# Designing an antibody Fv against a STAS domain-containing protein

The target is a STAS domain-containing protein from Bacillaceae: MGKLYDITLQDEKDTVYVKVSGFIKEEDAKVYLSEFQTMVNTINPSSYKLIVDAREQEPVEKKVMGDIIAVLNLYLRAKFKKLVIVNPNSEILKKQVENCVKEVNFKGTFVGSLEEAYNL

The starting Fv, with heavy (HC) and light (LC) chains each numbered sequentially: VH: EVQLLESGGGLVQPGGSLRLSCAASGFTGSLATSAWVRQAPGKGLEWVSRIIQFTKLTHYADSVKGRFTISRDNSKNTLYLQMNSLRAEDTAVYYCAGNPPEPPDIFILGYYLYLPHWGQGTLVTVSS VL: DIQMTQSPSSLSASVGDRVTITCRASQSIGDNLAWYQQKPGKAPKLLIYKASILQTGVPSRFSGSGSGTEFSLTISGLQPDDFATYYCQQVRTKRWTFGQGTKVEIK

Folding the sequences together gives this model.
């Protein structure tokens, strides 16, 4: 697998599923923002749950933290029916995300498993 | 300048088939959303089908589902509508419409749900 | 499917008039509404999307308003170029639907 993220529209489940894996660099984050914005603007996200599966995502460099903030803000602005993040397994990334969450005042729900995300 | 150009219309007998094409140009990449909209003589607009580039999802009006198939060839930047089992009520001008992938200057939720670019239409007549 | 009902079906107006066309959805569509202009023998032209946002190149005398189930298109200071048929379209659901059209004719 060479792909650091994958955006899947599960239309039959009214769910947008994003999987993020590995070490996201600044250029990867910018491409992701563009692709996610394009995808989300082809639907009415108020009818969809967003699940962001970060379990396999690794820590990011400090310069990427601003891009994480931009991504969290995009998730909020899209006004999904439900906004769910499956926590990273990496404790370092988990702390990085917590700091970004505080700065953005992010209101998404964090869960420990993919099964829990789908059941919300 | 974005341009959409339909072709493939003509006279066909009931039960026949026809394939419409829509060549897209004037932008980088593929249309984010593409659609067919038809207009019977003297009548209003009727949405027929759409395809969403990112997801490859297709949707159809009930009146054509099972008979029509929308598709794209991205290497040619061309949209198709395969029309089978044609009926007299399918007689219409068929418009190709779409939204290029370039985002607007400001964030607009649902931007690609709208159809800013249209072709001039191609006439399909289904008559014995 | 969501039905879109326009009113009136036709109207006559003079250059300079203020014209308002309404569109009613059979269930709430939020702001997921577009307005199109069509002249005889021509393709539709997008005027307004997301209920109230003016498409690039469209004159500012056109404006849209409304949300939920009731929407209006207003032309302030009607011009000769504005005599056409106008359609609303919902884009809320996966199966898009148009209103039946409103013909604006010169008086």
């Amino acid at each position: 697998m060479g792909k650091l993220y994958d955006i899947t529209l599960q239309d039959e489940k009214d769910t947008v599923y994003v999987k993020v894996s590995g070490f996201i660099k600044e250029e990867d984050a910018k491409v992701y923002l563009s692709e996610f914005q394009t995808m989300v603007n082809t639907i009415n996200p108020s009818s969809y749950k967003l699940i962001v599966d970060a379990r396999e995502q690794e820590p990011v460099e400090k310069k990427v933290m601003g891009d994480i903030i931009a991504v969290l803000n995009l998730y909020l602005r899209a006004k999904f029916k439900k906004l769910v993040i499956v926590n990273p397994n990496s404790e370092i990334l988990k702390k990085q995300v917590e700091n970004c969450v505080k700065e953005v005042n992010f209101k998404g729900t964090f869960v420990g498993s993919l099964e829990e995300a789908y059941n919300l | 300048e974005v341009q959409l150009l339909e072709s493939g219309g003509g006279l066909v007998q009931p039960g026949g088939s026809l394939r419409l094409s829509c060549a897209a140009s004037g932008f980088t990449g593929s249309l984010a959303t593409s659609a067919w909209v038809r207009q019977a003589p003297g009548k209003g607009l009727e949405w027929v089908s759409r395809i969403i580039q990112f997801t490859k999802l297709t949707h159809y009006a009930d009146s054509v589902k099972g008979r029509f198939t929308i598709s794209r060839d991205n290497s040619k930047n061309t949209l198709y509508l395969q029309m089978n089992s044609l009926r007299a009520e399918d007689t219409a001008v068929y418009y190709c419409a779409g939204n290029p992938p370039e985002p607007p200057d400001i964030f607009i939720l649902g931007y690609y749900l709208y159809l800013p670019h249209w072709g001039q239409g191609t006439l399909v007549t289904v008559s014995s | 499917d969501i039905q879109m009902t326009q009113s009136p079906s036709s109207l006559s107006a003079s250059v300079g008039d203020r014209v308002t066309i309404t569109c009613r959805a059979s269930q709430s569509i939020g702001d997921n509404l577009a307005w199109y202009q069509q002249k005889p023998g021509k393709a539709p032209k997008l005027l307004i999307y997301k209920a109230s946002i003016l498409q690039t190149g469209v004159p500012s005398r056109f404006s849209g308003s409304g949300s939920g189930t009731e929407f209006s298109l207003t032309i302030s200071g009607l011009q000769p170029d504005d005599f056409a048929t106008y359609y609303c379209q919902q884009v809320r659901t996966k199966r898009w639907t148009f209103g039946q059209g409103t013909k604006v004719e010169i008086k």

All structures and binding effects here are computed, not measured, and may be mistaken.

## The HC loops and their LC neighbors

What happens with HC p.Thr55Ser, p.Leu57Val and p.Leu109Pro?

HC Thr55 rests on target Leu9, HC Leu57 on target Leu9 and Asp11, and HC Leu109 on target Pro45 and Ala78. The combination is computed to be favorable and becomes the incumbent, the best design so far and the base for further mutations. HC Ser55, Val57 and Pro109 keep target Leu9, Asp11 and Pro45, respectively. HC Phe107 gains target Val40 and Ala78, and HC Gly110 trades a backbone hydrogen bond to target Asn41 for one to Val40. Proline may reshape CDR-H3 helpfully, though its effect is not isolated.

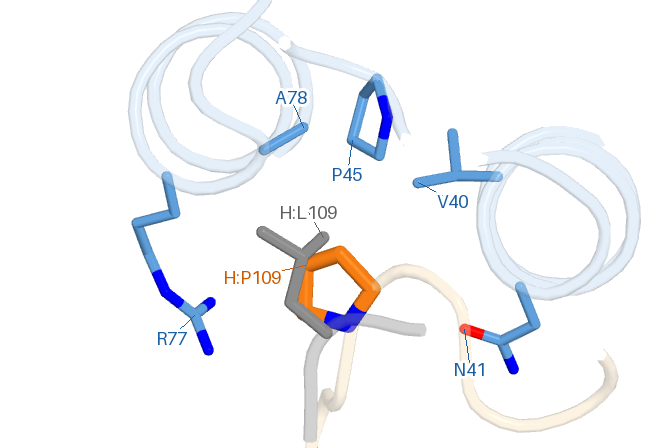
HC p.Leu109Pro, old side chain gray and new orange, with target Val40, Pro45 and Ala78 in blue. The close-ups each come from a single predicted structure, whose polar contacts are dashed; only those that persist from model to model count as bonds in the text.

How does HC p.Phe107Ile fare with LC p.Lys94Leu?

HC Phe107 lies against target Gln37, Val40, Leu74, Arg77 and Ala78, while LC Lys94 forms salt bridges with target Asp11 and Asp14. This pair is computed to be strongly unfavorable. No reliable binding geometry emerges, so blaming the lost ring or charge is only an inference.

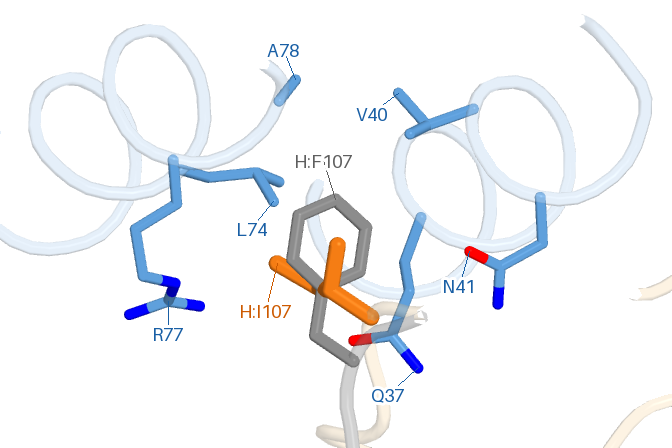
HC p.Phe107Ile with target Val40, Leu74 and Arg77.

What about HC p.Gly110Leu, p.Tyr112Arg and p.Leu113Met in CDR-H3?

HC Gly110 hydrogen-bonds backbone to backbone with target Val40 and Ile43. HC Tyr112 covers target Asn41 and Thr42, and HC Leu113 spans target Thr42 to Asn44. Against the incumbent, the result is computed to be highly unfavorable. HC Leu110 loses glycine's bonds, HC Arg112 and Met113 leave target Thr42, and HC Phe107 loses much of its packing. Added bulk may displace the loop.

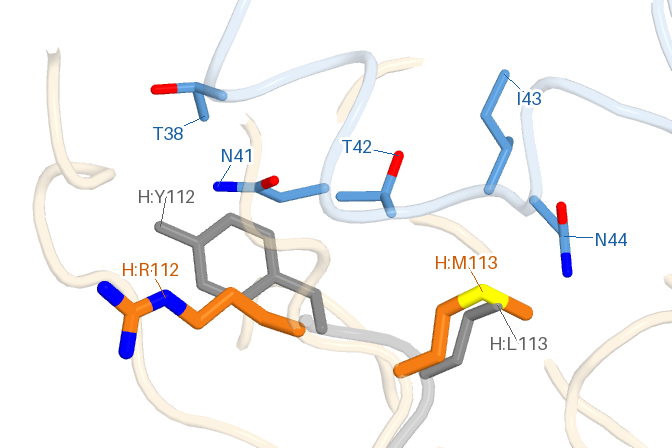
HC p.Leu113Met and p.Tyr112Arg with target Asn41, Thr42 and Ile43.

What follows from HC p.Gly110Lys and p.Tyr112Phe with LC p.Asn32Ser?

HC Gly110 bonds to the target backbone, HC Tyr112 lies over target Asn41 and Thr42, and LC Asn32 grazes target Asn44. The design is computed to be unfavorable. HC Phe112 preserves tyrosine's contacts and LC Ser32 hydrogen-bonds to target Asn44, but HC Lys110 loses the backbone bonds and HC Phe107 again loses packing. Replacing glycine is the likeliest cause.

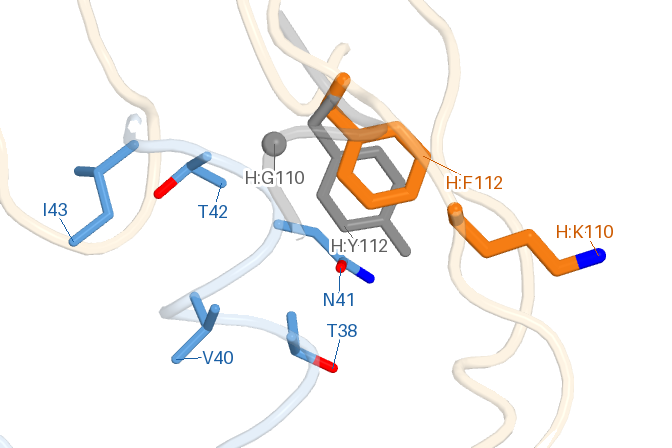
HC p.Tyr112Phe and p.Gly110Lys with target Val40, Asn41 and Ile43.

What do HC p.Ile52Tyr, p.Val57Phe and p.Ile108Met do?

In CDR-H2, HC Ile52 meets target Thr42 and HC Val57 meets target Asp11. In CDR-H3, HC Ile108 skims target Asn41. Together the mutations are computed to be unfavorable. HC Met108 gains a backbone bond to target Asn41, but both new rings lean on target Leu9 instead of the former partners, and LC Lys94 loses its salt bridge to target Asp11. The rings may crowd this edge.

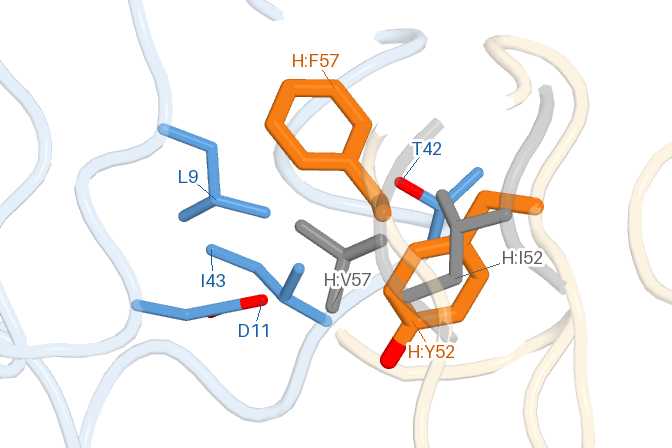
HC p.Val57Phe and p.Ile52Tyr with target Leu9, Asp11 and Thr42.

## Around target Asn44 and Asp11

How does HC p.Ile106Glu combine with LC p.Asn32Leu?

HC Ile106 has no lasting target contact, and LC Asn32 only brushes target Asn44. Computed to be favorable, this design becomes the incumbent. LC Leu32 now sits against target Asn44, while HC Glu106 still has no steady partner. Closer packing could explain the gain, as could placing a charge at a possibly exposed position.

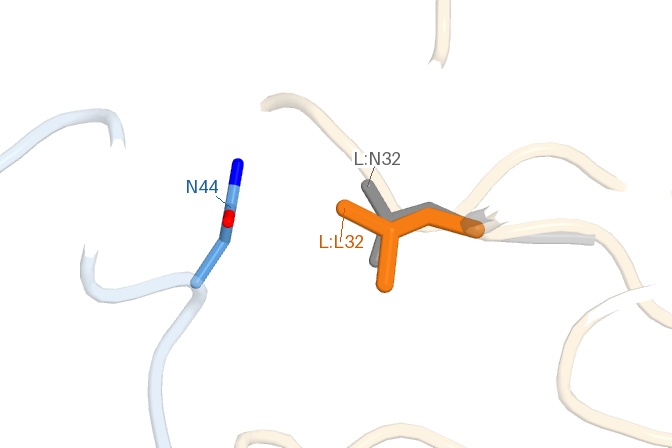
LC p.Asn32Leu with target Asn44.

What comes of HC p.Pro104Asn and p.Tyr111Glu with LC p.Lys94Arg?

HC Pro104 lacks a steady contact, HC Tyr111 lies along target Asn41, and LC Lys94 pairs with target Asp11 and Asp14. The effect is computed to be strongly unfavorable. HC Glu111 keeps tyrosine's contacts. LC Arg94 keeps the salt bridges, trading a hydrogen bond to the target Asp11 backbone for one to target Tyr48. These contacts do not explain so large a loss; removing proline might loosen the loop.

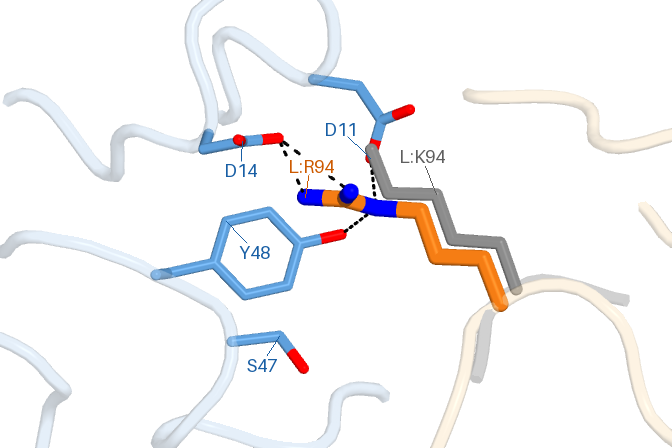
LC p.Lys94Arg with target Asp11, Asp14 and Tyr48.

What does HC p.Gly110Phe do alone?

The glycine bonds to the backbone of target Val40 and Ile43. Its replacement is computed to be very unfavorable. HC Phe110 reaches target Asn44 and Pro45 and bonds to Asn41, but the original bonds disappear, and HC Phe107 and Pro109 lose packing. A bulky side chain probably obstructs the close approach of the backbones.

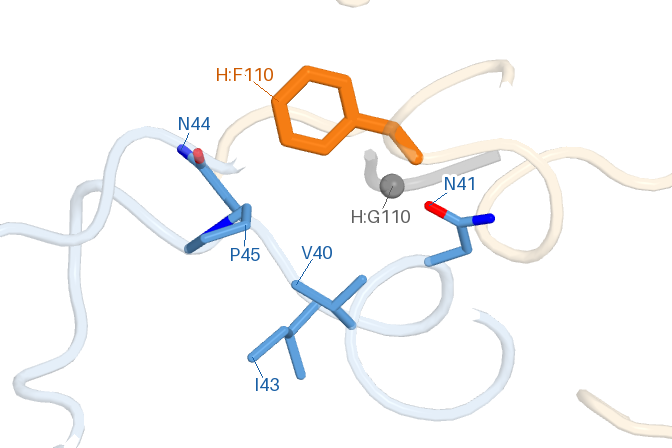
HC p.Gly110Phe with target Val40, Ile43 and Pro45.

And HC p.His59Arg?

HC His59 hydrogen-bonds to target Asp11. The swap is computed to be about neutral, so the incumbent stays. HC Arg59 forms a salt bridge with target Asp11 and a hydrogen bond to Tyr48. The cost of desolvating and ordering a long, charged side chain may offset these bonds.

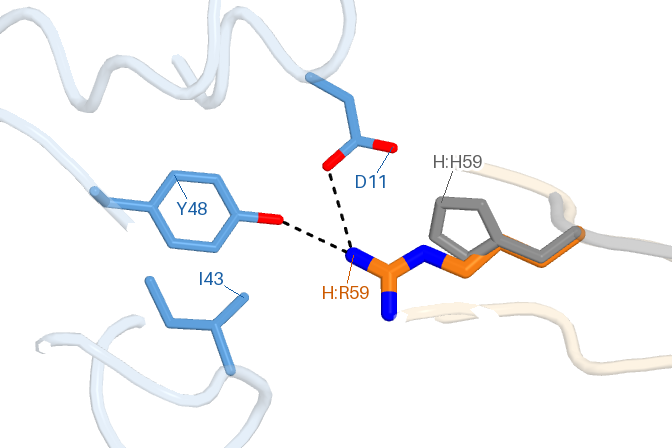
HC p.His59Arg with target Asp11, Ile43 and Tyr48.

## The target helix at Asn41 and the nearby strand

Where do HC p.Thr33Tyr, p.Gly110Asp and p.Tyr111Ser lead?

HC Thr33 just reaches target Thr42, HC Gly110 bonds to target Val40 and Ile43, and HC Tyr111 rests on target Asn41. This set is computed to be highly unfavorable. HC Tyr33 settles against target Thr42, and HC Asp110 and Ser111 keep their backbone bonds, though serine loses tyrosine's packing. The contacts explain little, but an acidic group near backbone carbonyls could be costly.

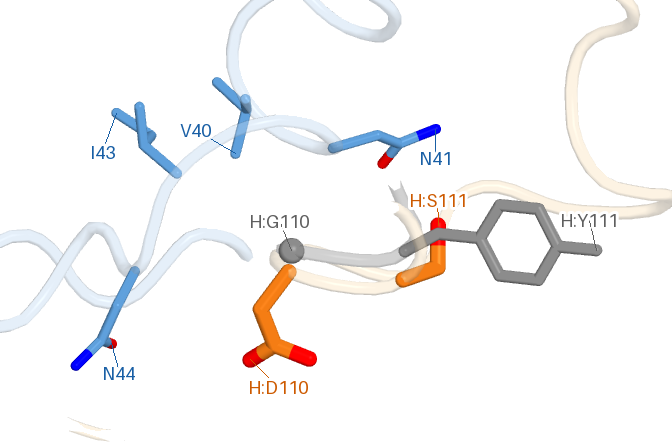
HC p.Gly110Asp and p.Tyr111Ser with target Val40, Asn41 and Ile43.

What is the effect of HC p.Tyr112Gly?

HC Tyr112 covers target Asn41 and Thr42 and bonds to the Asn41 backbone. Removing its side chain is computed to be unfavorable. Backbone bonding survives, but the packing goes, as does that of HC Tyr111 on target Asn41. The ring probably both covers the helix end and supports its neighbor.

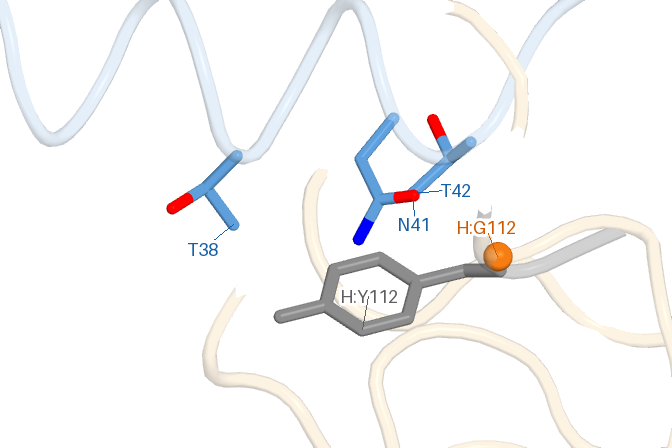
HC p.Tyr112Gly with target Thr38, Asn41 and Thr42.

How do HC p.Ser55Tyr and p.Ile108Val fare with LC p.Lys94Leu?

HC Ser55 touches target Leu9, HC Ile108 grazes target Asn41, and LC Lys94 bridges target Asp11 and Asp14. The three are computed to be strongly unfavorable. HC Tyr55 adds target Met39 and HC Val108 stays peripheral, but LC Leu94 cannot form salt bridges, and HC Val57 leaves target Asp11. Losing the positive charge beside these aspartates is a plausible cause.

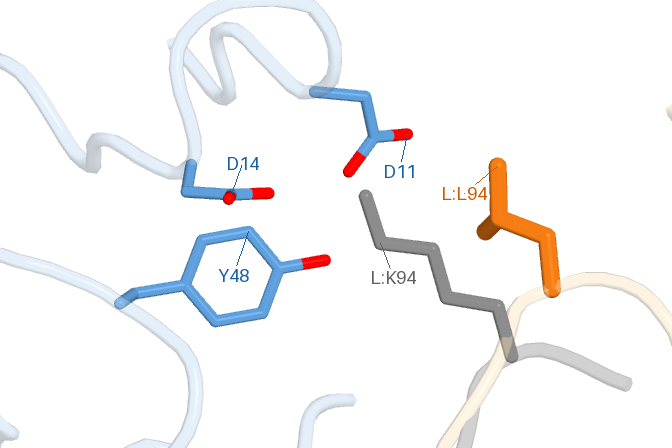
LC p.Lys94Leu with target Asp11, Asp14 and Tyr48.

What if HC p.Ser55Thr accompanies HC p.Phe107Val?

HC Ser55 meets target Leu9, while HC Phe107 spans the helical patch of target Gln37, Val40, Leu74, Arg77 and Ala78. Here the outcome is computed to be very unfavorable. HC Thr55 adds target Met39, but HC Val107 falls short of target Arg77 and Ala78. Valine is probably too small for the patch, although threonine may also contribute.

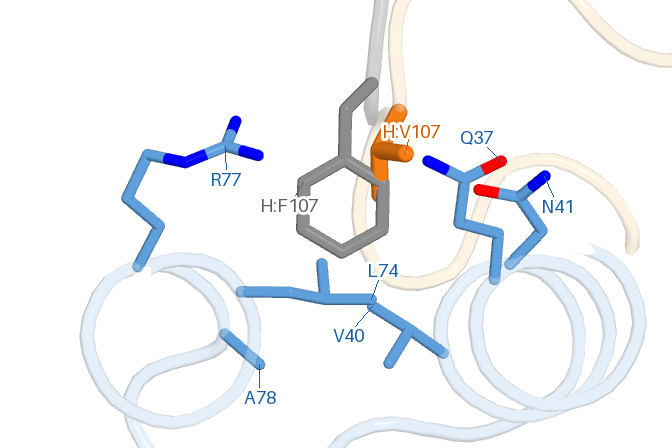
HC p.Phe107Val with target Val40, Leu74, Arg77 and Ala78.

What about HC p.Phe54Thr, p.Tyr111Asp and p.Leu113Met?

HC Phe54 nestles against target Ile7 and Met39, HC Tyr111 against target Asn41, and HC Leu113 against target Thr42 to Asn44. This design is computed to be unfavorable. HC Met113 keeps leucine's contacts, HC Asp111 retains only the backbone bond, and HC Thr54 merely brushes target Thr38. Uncovering the hydrophobic target Ile7 and Met39 likely matters.

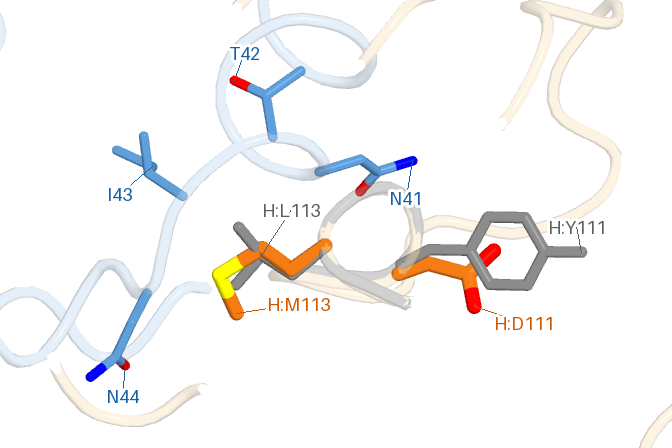
HC p.Leu113Met and p.Tyr111Asp with target Asn41, Thr42 and Asn44.

How does HC p.Tyr111Val compare?

HC Tyr111 leans on target Asn41 and bonds to its backbone. The mutation is computed to make essentially no difference and is not carried forward. Valine preserves both interactions, suggesting that this position needs no aromatic ring.

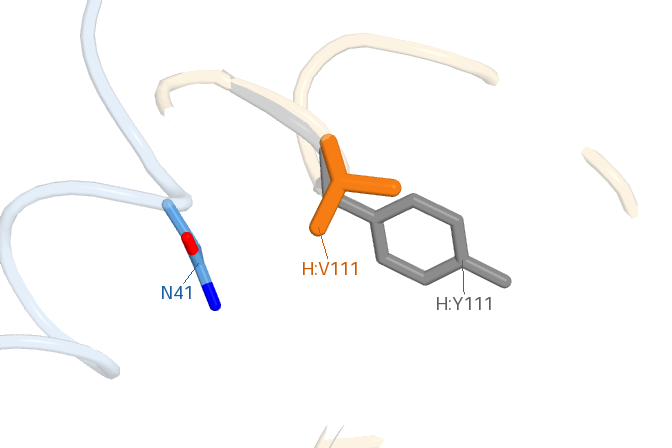
HC p.Tyr111Val with target Asn41.

What does HC p.Ala32Glu do in CDR-H1?

HC Ala32 makes only glancing contact with target Thr42. Glutamate is computed to be favorable, giving a new incumbent. HC Glu32 just skims target Thr38, while HC Tyr112 now lies against that residue. The benefit may be indirect, as glutamate's own contact does not explain it.

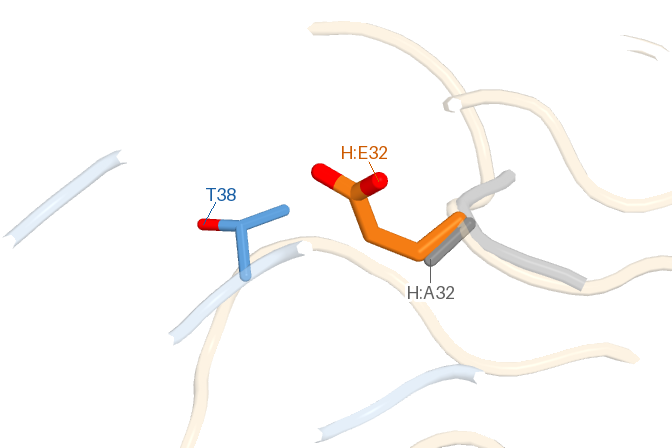
HC p.Ala32Glu with target Thr38.

What results from HC p.Phe107Glu, p.Tyr112Trp and p.Leu113Glu?

HC Phe107 occupies the patch around target Val40 and Leu74, HC Tyr112 covers target Thr38, Asn41 and Thr42, and HC Leu113 spans target Thr42 to Asn44. The combination is computed to be strongly unfavorable. The complex cannot be modelled dependably, so its contacts are unknown. Burying carboxylates where hydrophobic side chains sat would probably be costly.

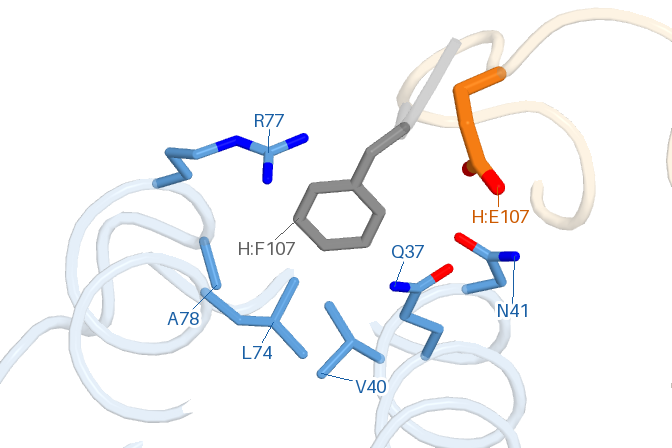
HC p.Phe107Glu, laid onto the incumbent's pose, with target Val40, Leu74 and Arg77.

## The whole interface

Which design comes out best?

It carries HC p.Ala32Glu, p.Thr55Ser, p.Leu57Val, p.Ile106Glu and p.Leu109Pro, plus LC p.Asn32Leu. It is computed to be far more favorable than the start, with a confidently predicted interface.

Its sequence is: VH: EVQLLESGGGLVQPGGSLRLSCAASGFTGSLETSAWVRQAPGKGLEWVSRIIQFSKVTHYADSVKGRFTISRDNSKNTLYLQMNSLRAEDTAVYYCAGNPPEPPDEFIPGYYLYLPHWGQGTLVTVSS VL: DIQMTQSPSSLSASVGDRVTITCRASQSIGDLLAWYQQKPGKAPKLLIYKASILQTGVPSRFSGSGSGTEFSLTISGLQPDDFATYYCQQVRTKRWTFGQGTKVEIK

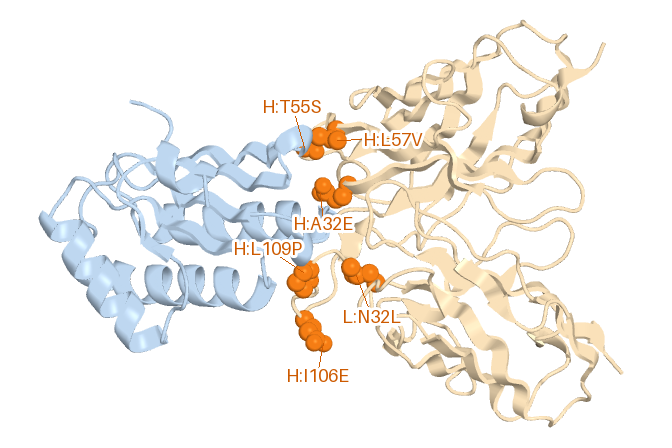
The final complex, with the target pale blue, the binder pale orange and side chains that differ from the start as orange spheres.

What does this target want from a binder?

The predictions favor a CDR-H3 whose backbone at HC positions 110 to 112 hydrogen-bonds with target Val40, Asn41 and Ile43. Single mutations support keeping the tiny HC Gly110 and the ring of HC Tyr112, while HC position 111 accepts valine and HC position 59 accepts arginine.

With less certainty, because the mutations come in groups, the predictions favor large hydrophobic rings at HC Phe107, against the target helices, and HC Phe54, over target Ile7 and Met39. They also favor nonpolar HC Leu113 and LC Leu32 near target Asn44, proline at HC position 109, and positive LC Lys94 opposite target Asp11 and Asp14. Glutamate appears to suit the peripheral HC positions 32 and 106.

They argue against replacing HC Gly110, shrinking or charging HC Phe107, placing rings at both HC positions 52 and 57, and removing the charge of LC Lys94.